# Editing an antibody Fv against a HicB-like antitoxin

The starting design is an antibody Fv set against a bacterial HicB-like antitoxin domain-containing protein.

Target sequence: MREVIIYHGEDSYWIAECPSLPGCISQGKTKEEAIQNAKEAISCYIHALEEDHLSVPSERFDAMVVAV

Starting heavy (HC) and light (LC) variable domains: VH: QVQLQQPGAELVKPGASVKLSCKASGYTFTSHEMHWVKQRPGRGLEWIGRIYAELDTTAYNEKFKSKATLQVDKPSSTAYMQLSSLTSEDSAVYYCARLPFGPVERRDYWGQGTTLTVSS VL: QAVVTQESALTTSPGETVTLTCRSSTGAITTGDFANWVQEKPDHLFTGLIGGTSNRVPGVPARFSGSLIGDKAALTITGGQTEDEAIYFCALDPFMQLVFGGGTKLTVL

Folding the sequences together gives this model.
Amino acid sequence: MREVIIYHGEDSYWIAECPSLPGCISQGKTKEEAIQNAKEAISCYIHALEEDHLSVPSERFDAMVVAV
Amino acid sequence: QVQLQQPGAELVKPGASVKLSCKASGYTFTSHEMHWVKQRPGRGLEWIGRIYAELDTTAYNEKFKSKATLQVDKPSSTAYMQLSSLTSEDSAVYYCARLPFGPVERRDYWGQGTTLTVSS
Amino acid sequence: QAVVTQESALTTSPGETVTLTCRSSTGAITTGDFANWVQEKPDHLFTGLIGGTSNRVPGVPARFSGSLIGDKAALTITGGQTEDEAIYFCALDPFMQLVFGGGTKLTVL
Repeated sequence: MREVIIYHGEDSYWIAECPSLPGCISQGKTKEEAIQNAKEAISCYIHALEEDHLSVPSERFDAMVVAV
Repeated sequence: QVQLQQPGAELVKPGASVKLSCKASGYTFTSHEMHWVKQRPGRGLEWIGRIYAELDTTAYNEKFKSKATLQVDKPSSTAYMQLSSLTSEDSAVYYCARLPFGPVERRDYWGQGTTLTVSS
Repeated sequence: QAVVTQESALTTSPGETVTLTCRSSTGAITTGDFANWVQEKPDHLFTGLIGGTSNRVPGVPARFSGSLIGDKAALTITGGQTEDEAIYFCALDPFMQLVFGGGTKLTVL
């Protein structure tokens, strides 16, 4: 299970980022599409690391939203 | 050692359907996306869609949404693409490919392609 | 749907540097378009070279590099070799849906 951050991109698309997997970013024309793409992207990302015998970053469940 | 095996040619008549196969070996089939690509002379490559067996998900280029249906047979590690209502515009070479994802840059693998001829 | 445009043909010589470009009909190519470069050699031999704009695929010779130049994505071959004679495709992937260009035929004389 991985945390995913969902927000608006440019031109009304949605961005889905997985903070625990560097560079694992997906986009969708709807929020639901972005989430579905993120699920597939996360799965593919982890399997690619495993096939190459690289460590898979652990999920820490520590994402926060703060005002700055 | 990764291999994607496709039949070399298919000859079919207009109006029919065809089911193109792609037999994968040398890796865990369900753990990677399978992509399908159309090549016509002078028209470059066209992405048709992808299928991901682990999550039972598909995505299609809108242009091909009513033309192509992607399926897998997990026990045989085989991907299929069905093309319906064939016309001469469907005559092309069709590839299956395992393409890399994102920042984990990895070698791609392509089938040799199936040459589809739609001819009366 | 975006149209991806490439030079139809380019000629170079061994040892020279050549740059292939890729343009999108929808506007300037950015890192969010995840530009990719794929080489096709006879007989339907495809090899991915560059992903994510500039990331060289492991095993690809260092003479291949990817970048953004102005509004375009670019593949640069520094010190081209005779075996680099091939067709080169650009692809953009902004929504996990690939859009390929028409390909550039590179001749090395």

Numbering is sequential along each chain, and residues without HC or LC belong to the target. All structures and binding changes here are computed, and none is confirmed by measurement.

The heavy chain lies along a target helix. HC R50 and HC R98 form salt bridges with E40 and E51, HC Y52 covers E40, S43 and C44, and HC F101, HC P103 and HC V104 pack around A41, C44, Y45, A48 and L49. LC F95 reaches the strand residues Y13, Q27 and G28. Each design is compared with the parent, the best design so far.

## HC Y27R, HC R106M and LC F95L

What verdict would you give these edits for binding the target?

Very unfavourable; predicted binding drops sharply. In the parent, HC Y27 grazes E51, HC R106 rests on A48, and LC F95 spreads over Y13, Q27, G28 and K29. Leucine may cover that patch poorly, but the design has no reliable pose to check.

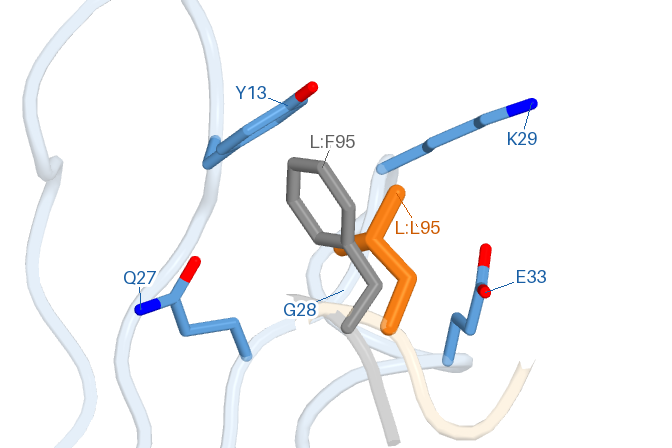
LC F95L beside target Y13, Q27, G28 and K29, with the old side chain gray, the new one orange and target residues blue. Throughout, dashed lines are the polar contacts of just the one model drawn; a bond that most other predictions lack is treated as absent in the text.

## HC S31N and HC R50N

Does this pair favour binding or disfavour it?

It disfavours it, by prediction. HC S31 in CDR-H1 packs against H47, while HC R50 in CDR-H2 pairs with E40. The new pose is uncertain, but a short, neutral asparagine cannot supply that salt bridge.

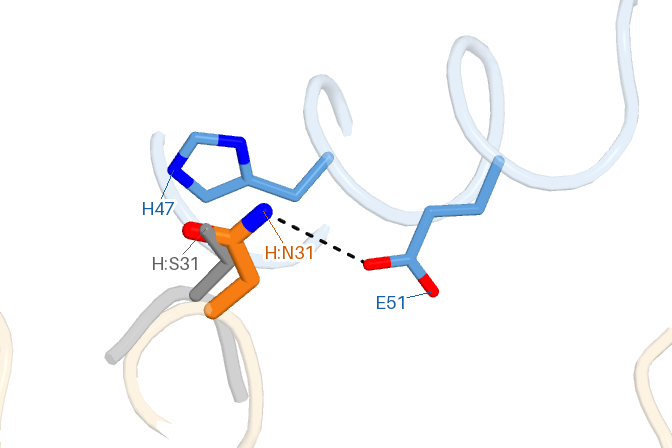
HC S31N near target H47 and E51.

## HC Y52F, HC R98M and HC P103A

True or false: this design would outperform the parent in binding.

False, it is predicted to underperform. The edits remove the hydroxyl available to S43, the charge facing E51, and the proline ring against G23 and Y45. No dependable pose emerges, and any of the three could matter.

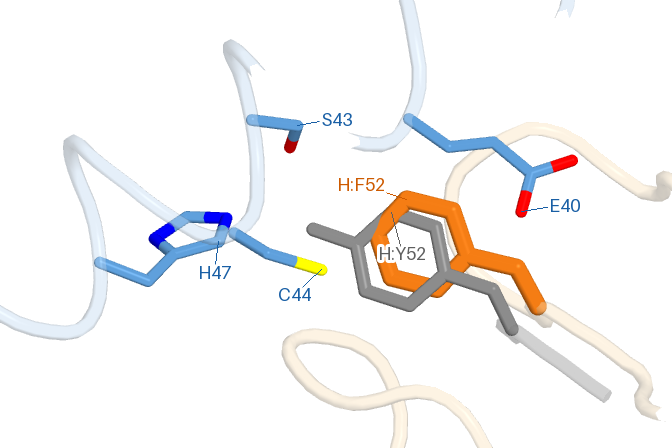
HC Y52F with target E40, S43, C44 and H47.

## HC R50P, HC L55F and LC F95L

If these edits were made, would binding suffer?

Yes, it is expected to suffer badly. Proline removes the charge facing E40 and may distort the backbone, phenylalanine adds bulk where HC L55 meets K39 and E40, and LC 95 loses its ring. These are possibilities only, since the complex cannot be modelled with confidence.

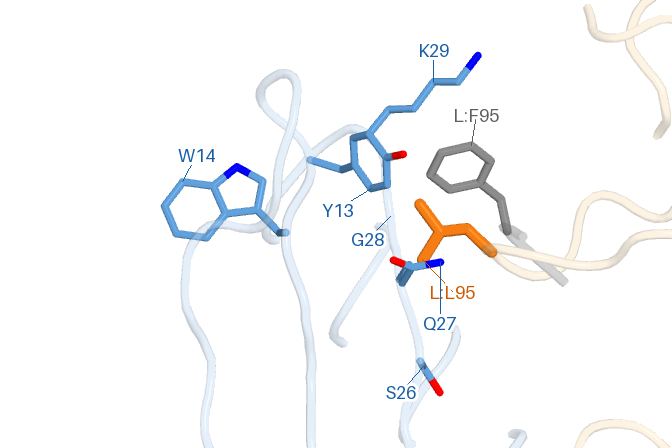
LC F95L, laid onto the parent's pose, near target Y13, Q27, G28 and K29.

## HC S31Y and HC T58I

Does this pair strengthen the binder's hold on the target?

Yes, it strengthens predicted binding, and the design becomes the parent. HC Y31 reaches E51 as well as H47, and HC H32 now packs on E51 too. HC 58 makes no lasting contact either way. Broader coverage of the helix may outweigh two losses, the HC R98 salt bridge and the HC E54 hydrogen bond to S43.

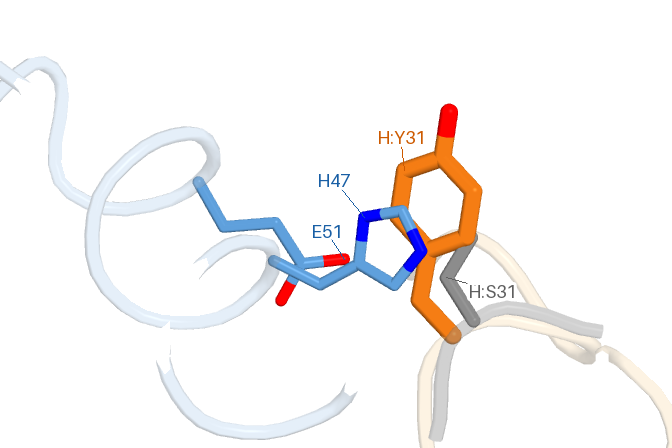
HC S31Y against target H47 and E51.

## HC E33Q and HC Y52N

How do these edits affect the thermodynamic favourability of binding?

It goes up in the calculation, and both edits carry forward. HC E33 puts a negative charge close to E40; glutamine replaces that repulsion with a hydrogen bond and still packs on C44. HC N52 gives up S43 and C44 but also bonds to E40, while HC E54 regains S43. Charge relief is a plausible reason, though neither edit is tested alone.

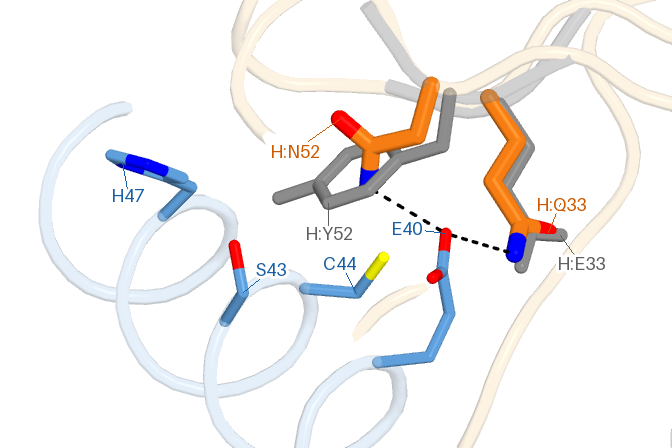
HC Y52N and HC E33Q around target E40, S43 and C44.

## HC T57L, LC P94V and LC F95S

What is your verdict on this trio for binding?

Strongly unfavourable, as modelled. HC L57 touches E40 but lacks threonine's hydrogen bond. In CDR-L3, LC V94 loses the backbone bond to Q27, and LC S95 only brushes the surface that phenylalanine covers. LC G32 also releases Q27, suggesting that the light chain's grip loosens broadly.

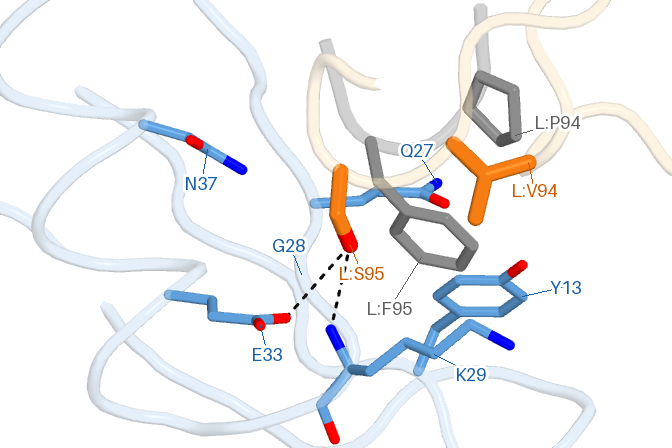
LC F95S and LC P94V near target Y13, Q27, G28 and N37.

## HC R50Y and LC M96Y

Do these two tyrosines favour binding or disfavour it?

They are predicted to disfavour it heavily. HC Y50 offers E40 packing in place of a salt bridge. LC Y96 gains a hydrogen bond to S26 and keeps N37, but leaves E40 and A41, while LC F95 loses a backbone bond to N37. The new bond apparently cannot repay these losses.

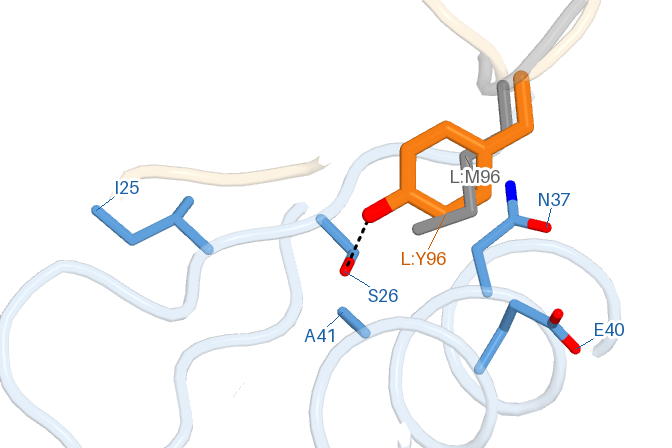
LC M96Y among target S26, N37, E40 and A41.

## LC F95E and LC M96E

True or false: this design would bind better than the parent.

False, it is expected to fall far behind, and its placement is unresolved. Two hydrophobic packing residues become acids, one where methionine touches E40. Burying charge is costly, and repulsion from E40 may add to the cost.

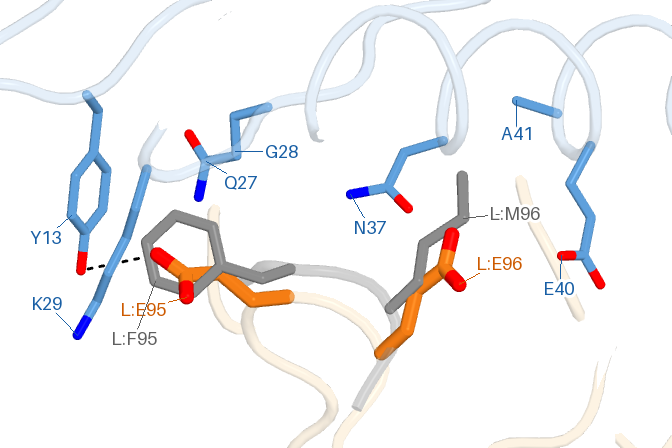
LC F95E and LC M96E near target Y13, Q27, N37 and E40.

## LC P94E and LC M96L

Would binding suffer with these edits?

Yes, predicted binding suffers greatly. LC E94 makes no stable contact, and LC L96 shifts from E40 and A41 toward target E33. The backbone bonds from LC 94 and LC G32 to Q27, and from LC F95 to N37, all disappear, despite a new salt bridge between HC R107 and D52. Proline's rigidity may help shape this loop.

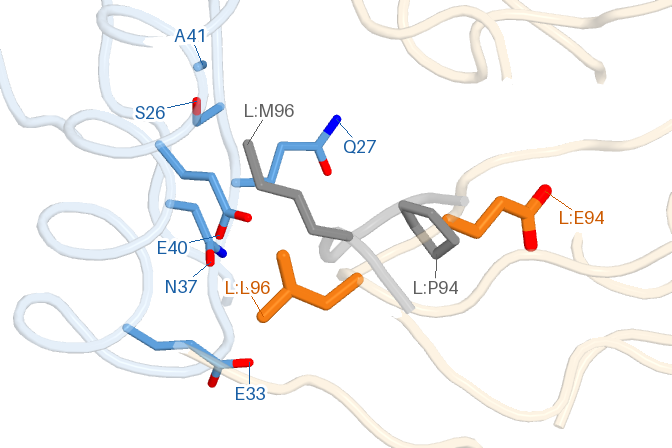
LC M96L and LC P94E near target Q27, E33, N37 and E40.

## HC N52Y, HC E105D and HC D108S

Do these edits tighten the hold on the target?

Yes, predicted binding strengthens, making this the parent. The restored HC Y52 covers E40, S43 and C44 and hydrogen-bonds to S43. In CDR-H3, HC D105 packs more firmly on A48, although its charge lies near E51. HC 108 has no steady contact before or after, but removing its acid may free HC R107, which now pairs with E51. HC H32 moves from E51 to H47. The credit cannot be divided among the edits.

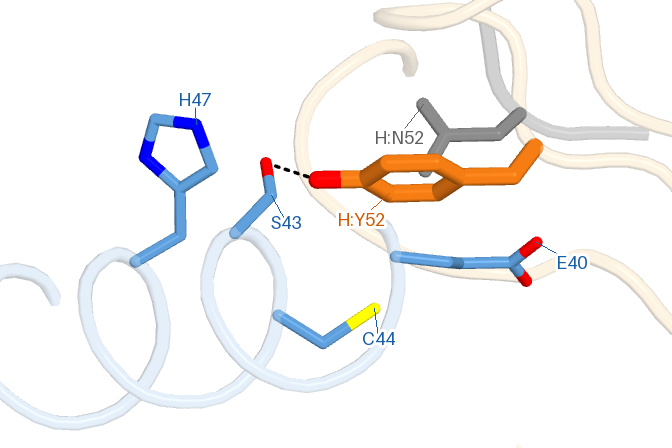
HC N52Y with target E40, S43, C44 and H47.

## HC R98K and LC F95Y

What happens to the thermodynamic favourability of binding with this pair?

It is essentially unaffected in the model, so the parent stays. HC K98 keeps the charge but loses the E51 salt bridge, present again in this parent. LC Y95 only skims Q27 and N37. New hydrogen bonds from HC H32 to E51 and HC E54 to S43 may compensate.

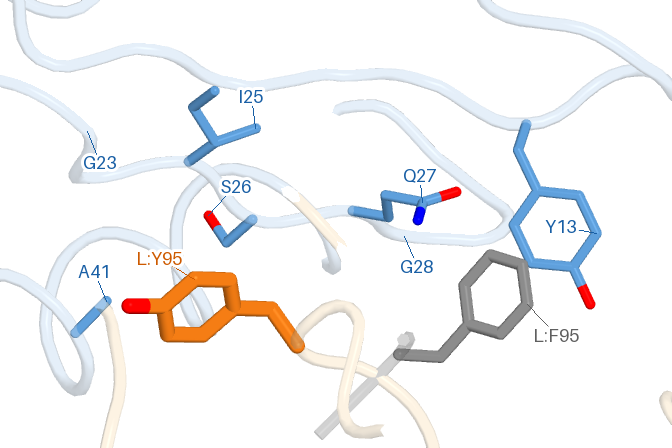
LC F95Y near target Y13, Q27 and G28.

## HC T57K and LC M96L

How would you judge these edits for binding?

Neutral; predicted binding is flat, and neither is kept. HC K57 trades the hydrogen bond to E40 for one to Q36, while packing on E40. LC L96 retains N37 but loses E40. Leucine is tolerated here, which casts suspicion on LC P94E in the earlier pairing, although the parents differ.

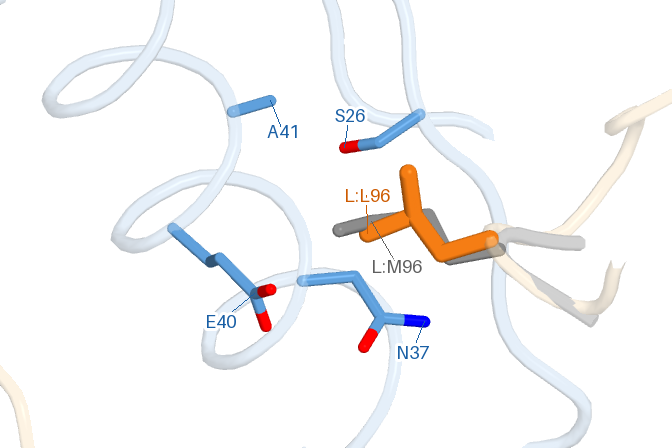
LC M96L beside target N37 and E40.

## HC H32N, HC R50L and HC P103F

Does this trio favour or disfavour binding?

It strongly disfavours it, by prediction. HC N32 leaves H47, HC L50 scarcely reaches E40, and HC F103 keeps G23 but loses Y45. Neighbouring contacts with C44, H47 and L49 also go, suggesting a poorer fit along the whole helix.

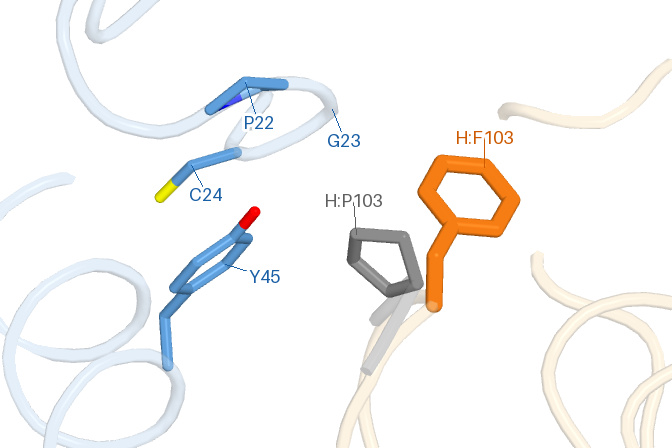
HC P103F near target G23 and Y45.

## HC Y31N and HC R98A

True or false: this design would outbind the parent.

False, it is computed to bind much more weakly. HC N31 keeps H47 and adds a hydrogen bond to it, while HC A98 loses the E51 salt bridge. Lysine loses that bridge without an overall penalty, so the missing positive charge or side-chain bulk may matter more. The contacts alone do not explain so large a drop.

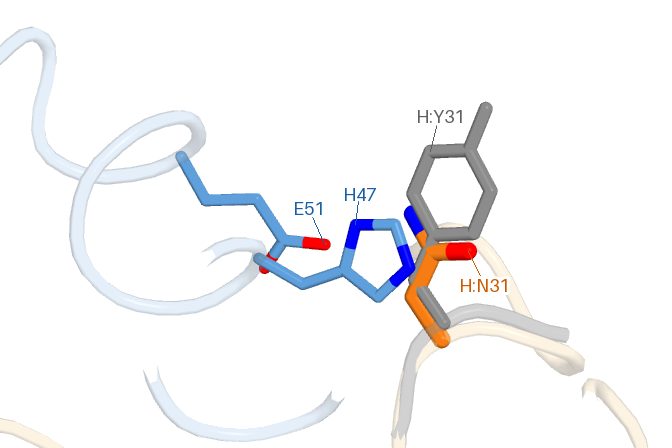
HC Y31N beside target H47 and E51.

## HC Y52R and LC F95W

If these edits were made, would binding suffer?

No, it is predicted to hold steady, and the parent remains. HC R52 keeps the S43 hydrogen bond and C44 packing, and takes over the E40 salt bridge from HC R50. LC W95 covers Y13 and Q27 as phenylalanine does. Much the same jobs are done by different side chains.

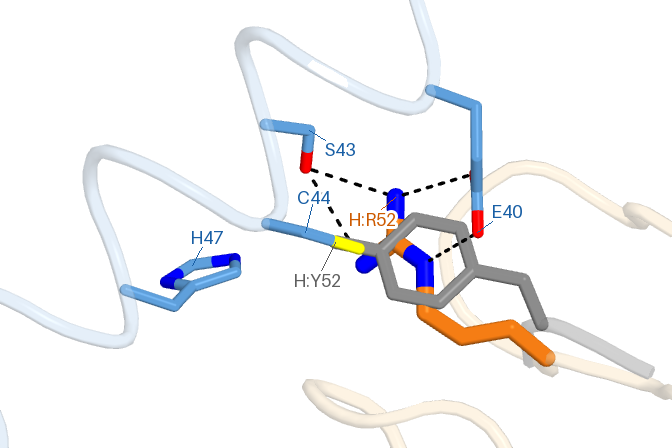
HC Y52R with target E40, S43 and C44.

## HC Y52R and HC E54D

Does this pair strengthen the binder's hold?

No, modelled binding gets far weaker. HC R52 still bonds to S43, but now bonds to the backbone of E40 with no salt bridge, and both it and HC Q33 lose C44. The shorter HC D54 gives up its hydrogen bond and packing with H47. Since HC Y52R is tolerated alongside LC F95W, the shortened acid is the likelier cause.

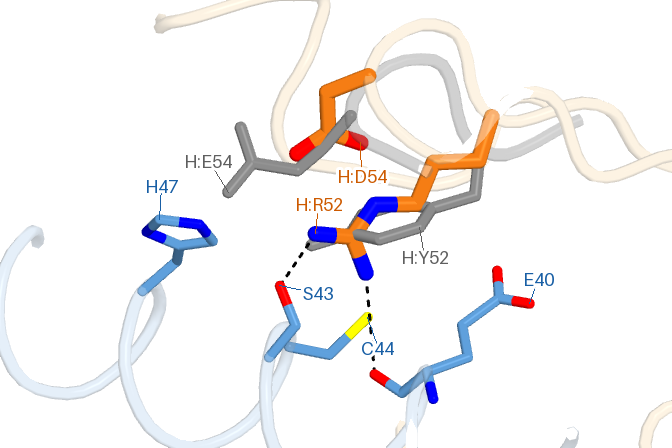
HC Y52R and HC E54D near target E40, S43, C44 and H47.

## HC Y31S and LC F95Y

How is the thermodynamic favourability of binding affected by these edits?

It is predicted to stay about level, so neither is adopted. HC S31 still packs on H47, LC Y95 keeps Q27 but loses Y13, and HC E54 regains S43. Tyrosine at HC 31 thus seems dispensable here, a caution against crediting it alone for the earlier gain.

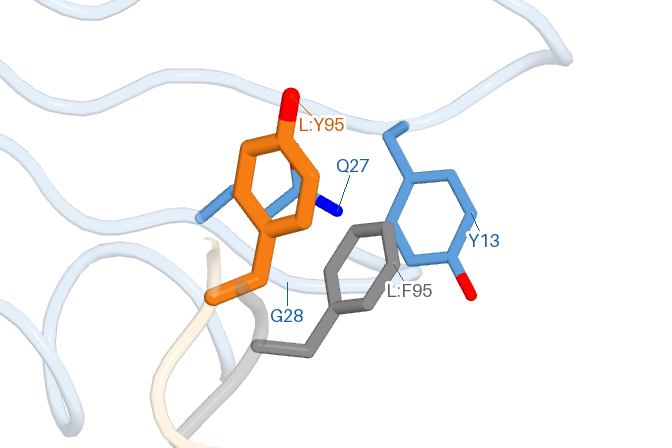
LC F95Y beside target Y13, Q27 and G28.

## The resulting design

The best design overall carries HC S31Y, HC E33Q, HC T58I, HC E105D and HC D108S, with HC 52 back to tyrosine. Its interface is confidently modelled, and its predicted binding is far better than at the start.

Final sequences: VH: QVQLQQPGAELVKPGASVKLSCKASGYTFTYHQMHWVKQRPGRGLEWIGRIYAELDTIAYNEKFKSKATLQVDKPSSTAYMQLSSLTSEDSAVYYCARLPFGPVDRRSYWGQGTTLTVSS VL: QAVVTQESALTTSPGETVTLTCRSSTGAITTGDFANWVQEKPDHLFTGLIGGTSNRVPGVPARFSGSLIGDKAALTITGGQTEDEAIYFCALDPFMQLVFGGGTKLTVL

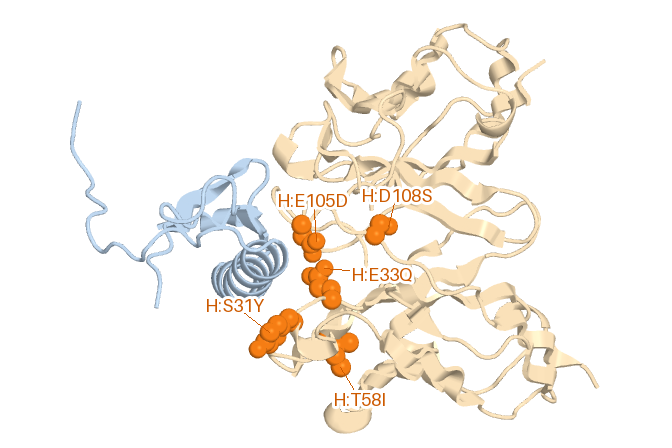
The whole final complex, with the target pale blue, the binder pale orange and side chains that differ from the start as orange spheres.

## What this target wants

The predictions favour positive and neutral polar partners for the acidic helix. Around E40, they favour arginine at HC 50, glutamine at HC 33 and a hydrogen-bonding side chain at HC 52 and HC 57. Near E51 and D52, they favour arginine or lysine at HC 98 and arginine at HC 107. Glutamate at HC 54 supplies the reach to H47.

Between these sites, HC F101, HC P103 and HC V104 provide hydrophobic packing. The light chain fares best with proline at LC 94, an aromatic ring at LC 95, and methionine or leucine at LC 96.

The predictions argue against replacing HC R50 or HC P103, neutralising HC 98, shortening HC E54, or putting acids at LC 94 to 96. Because every design combines edits, each preference remains an inference.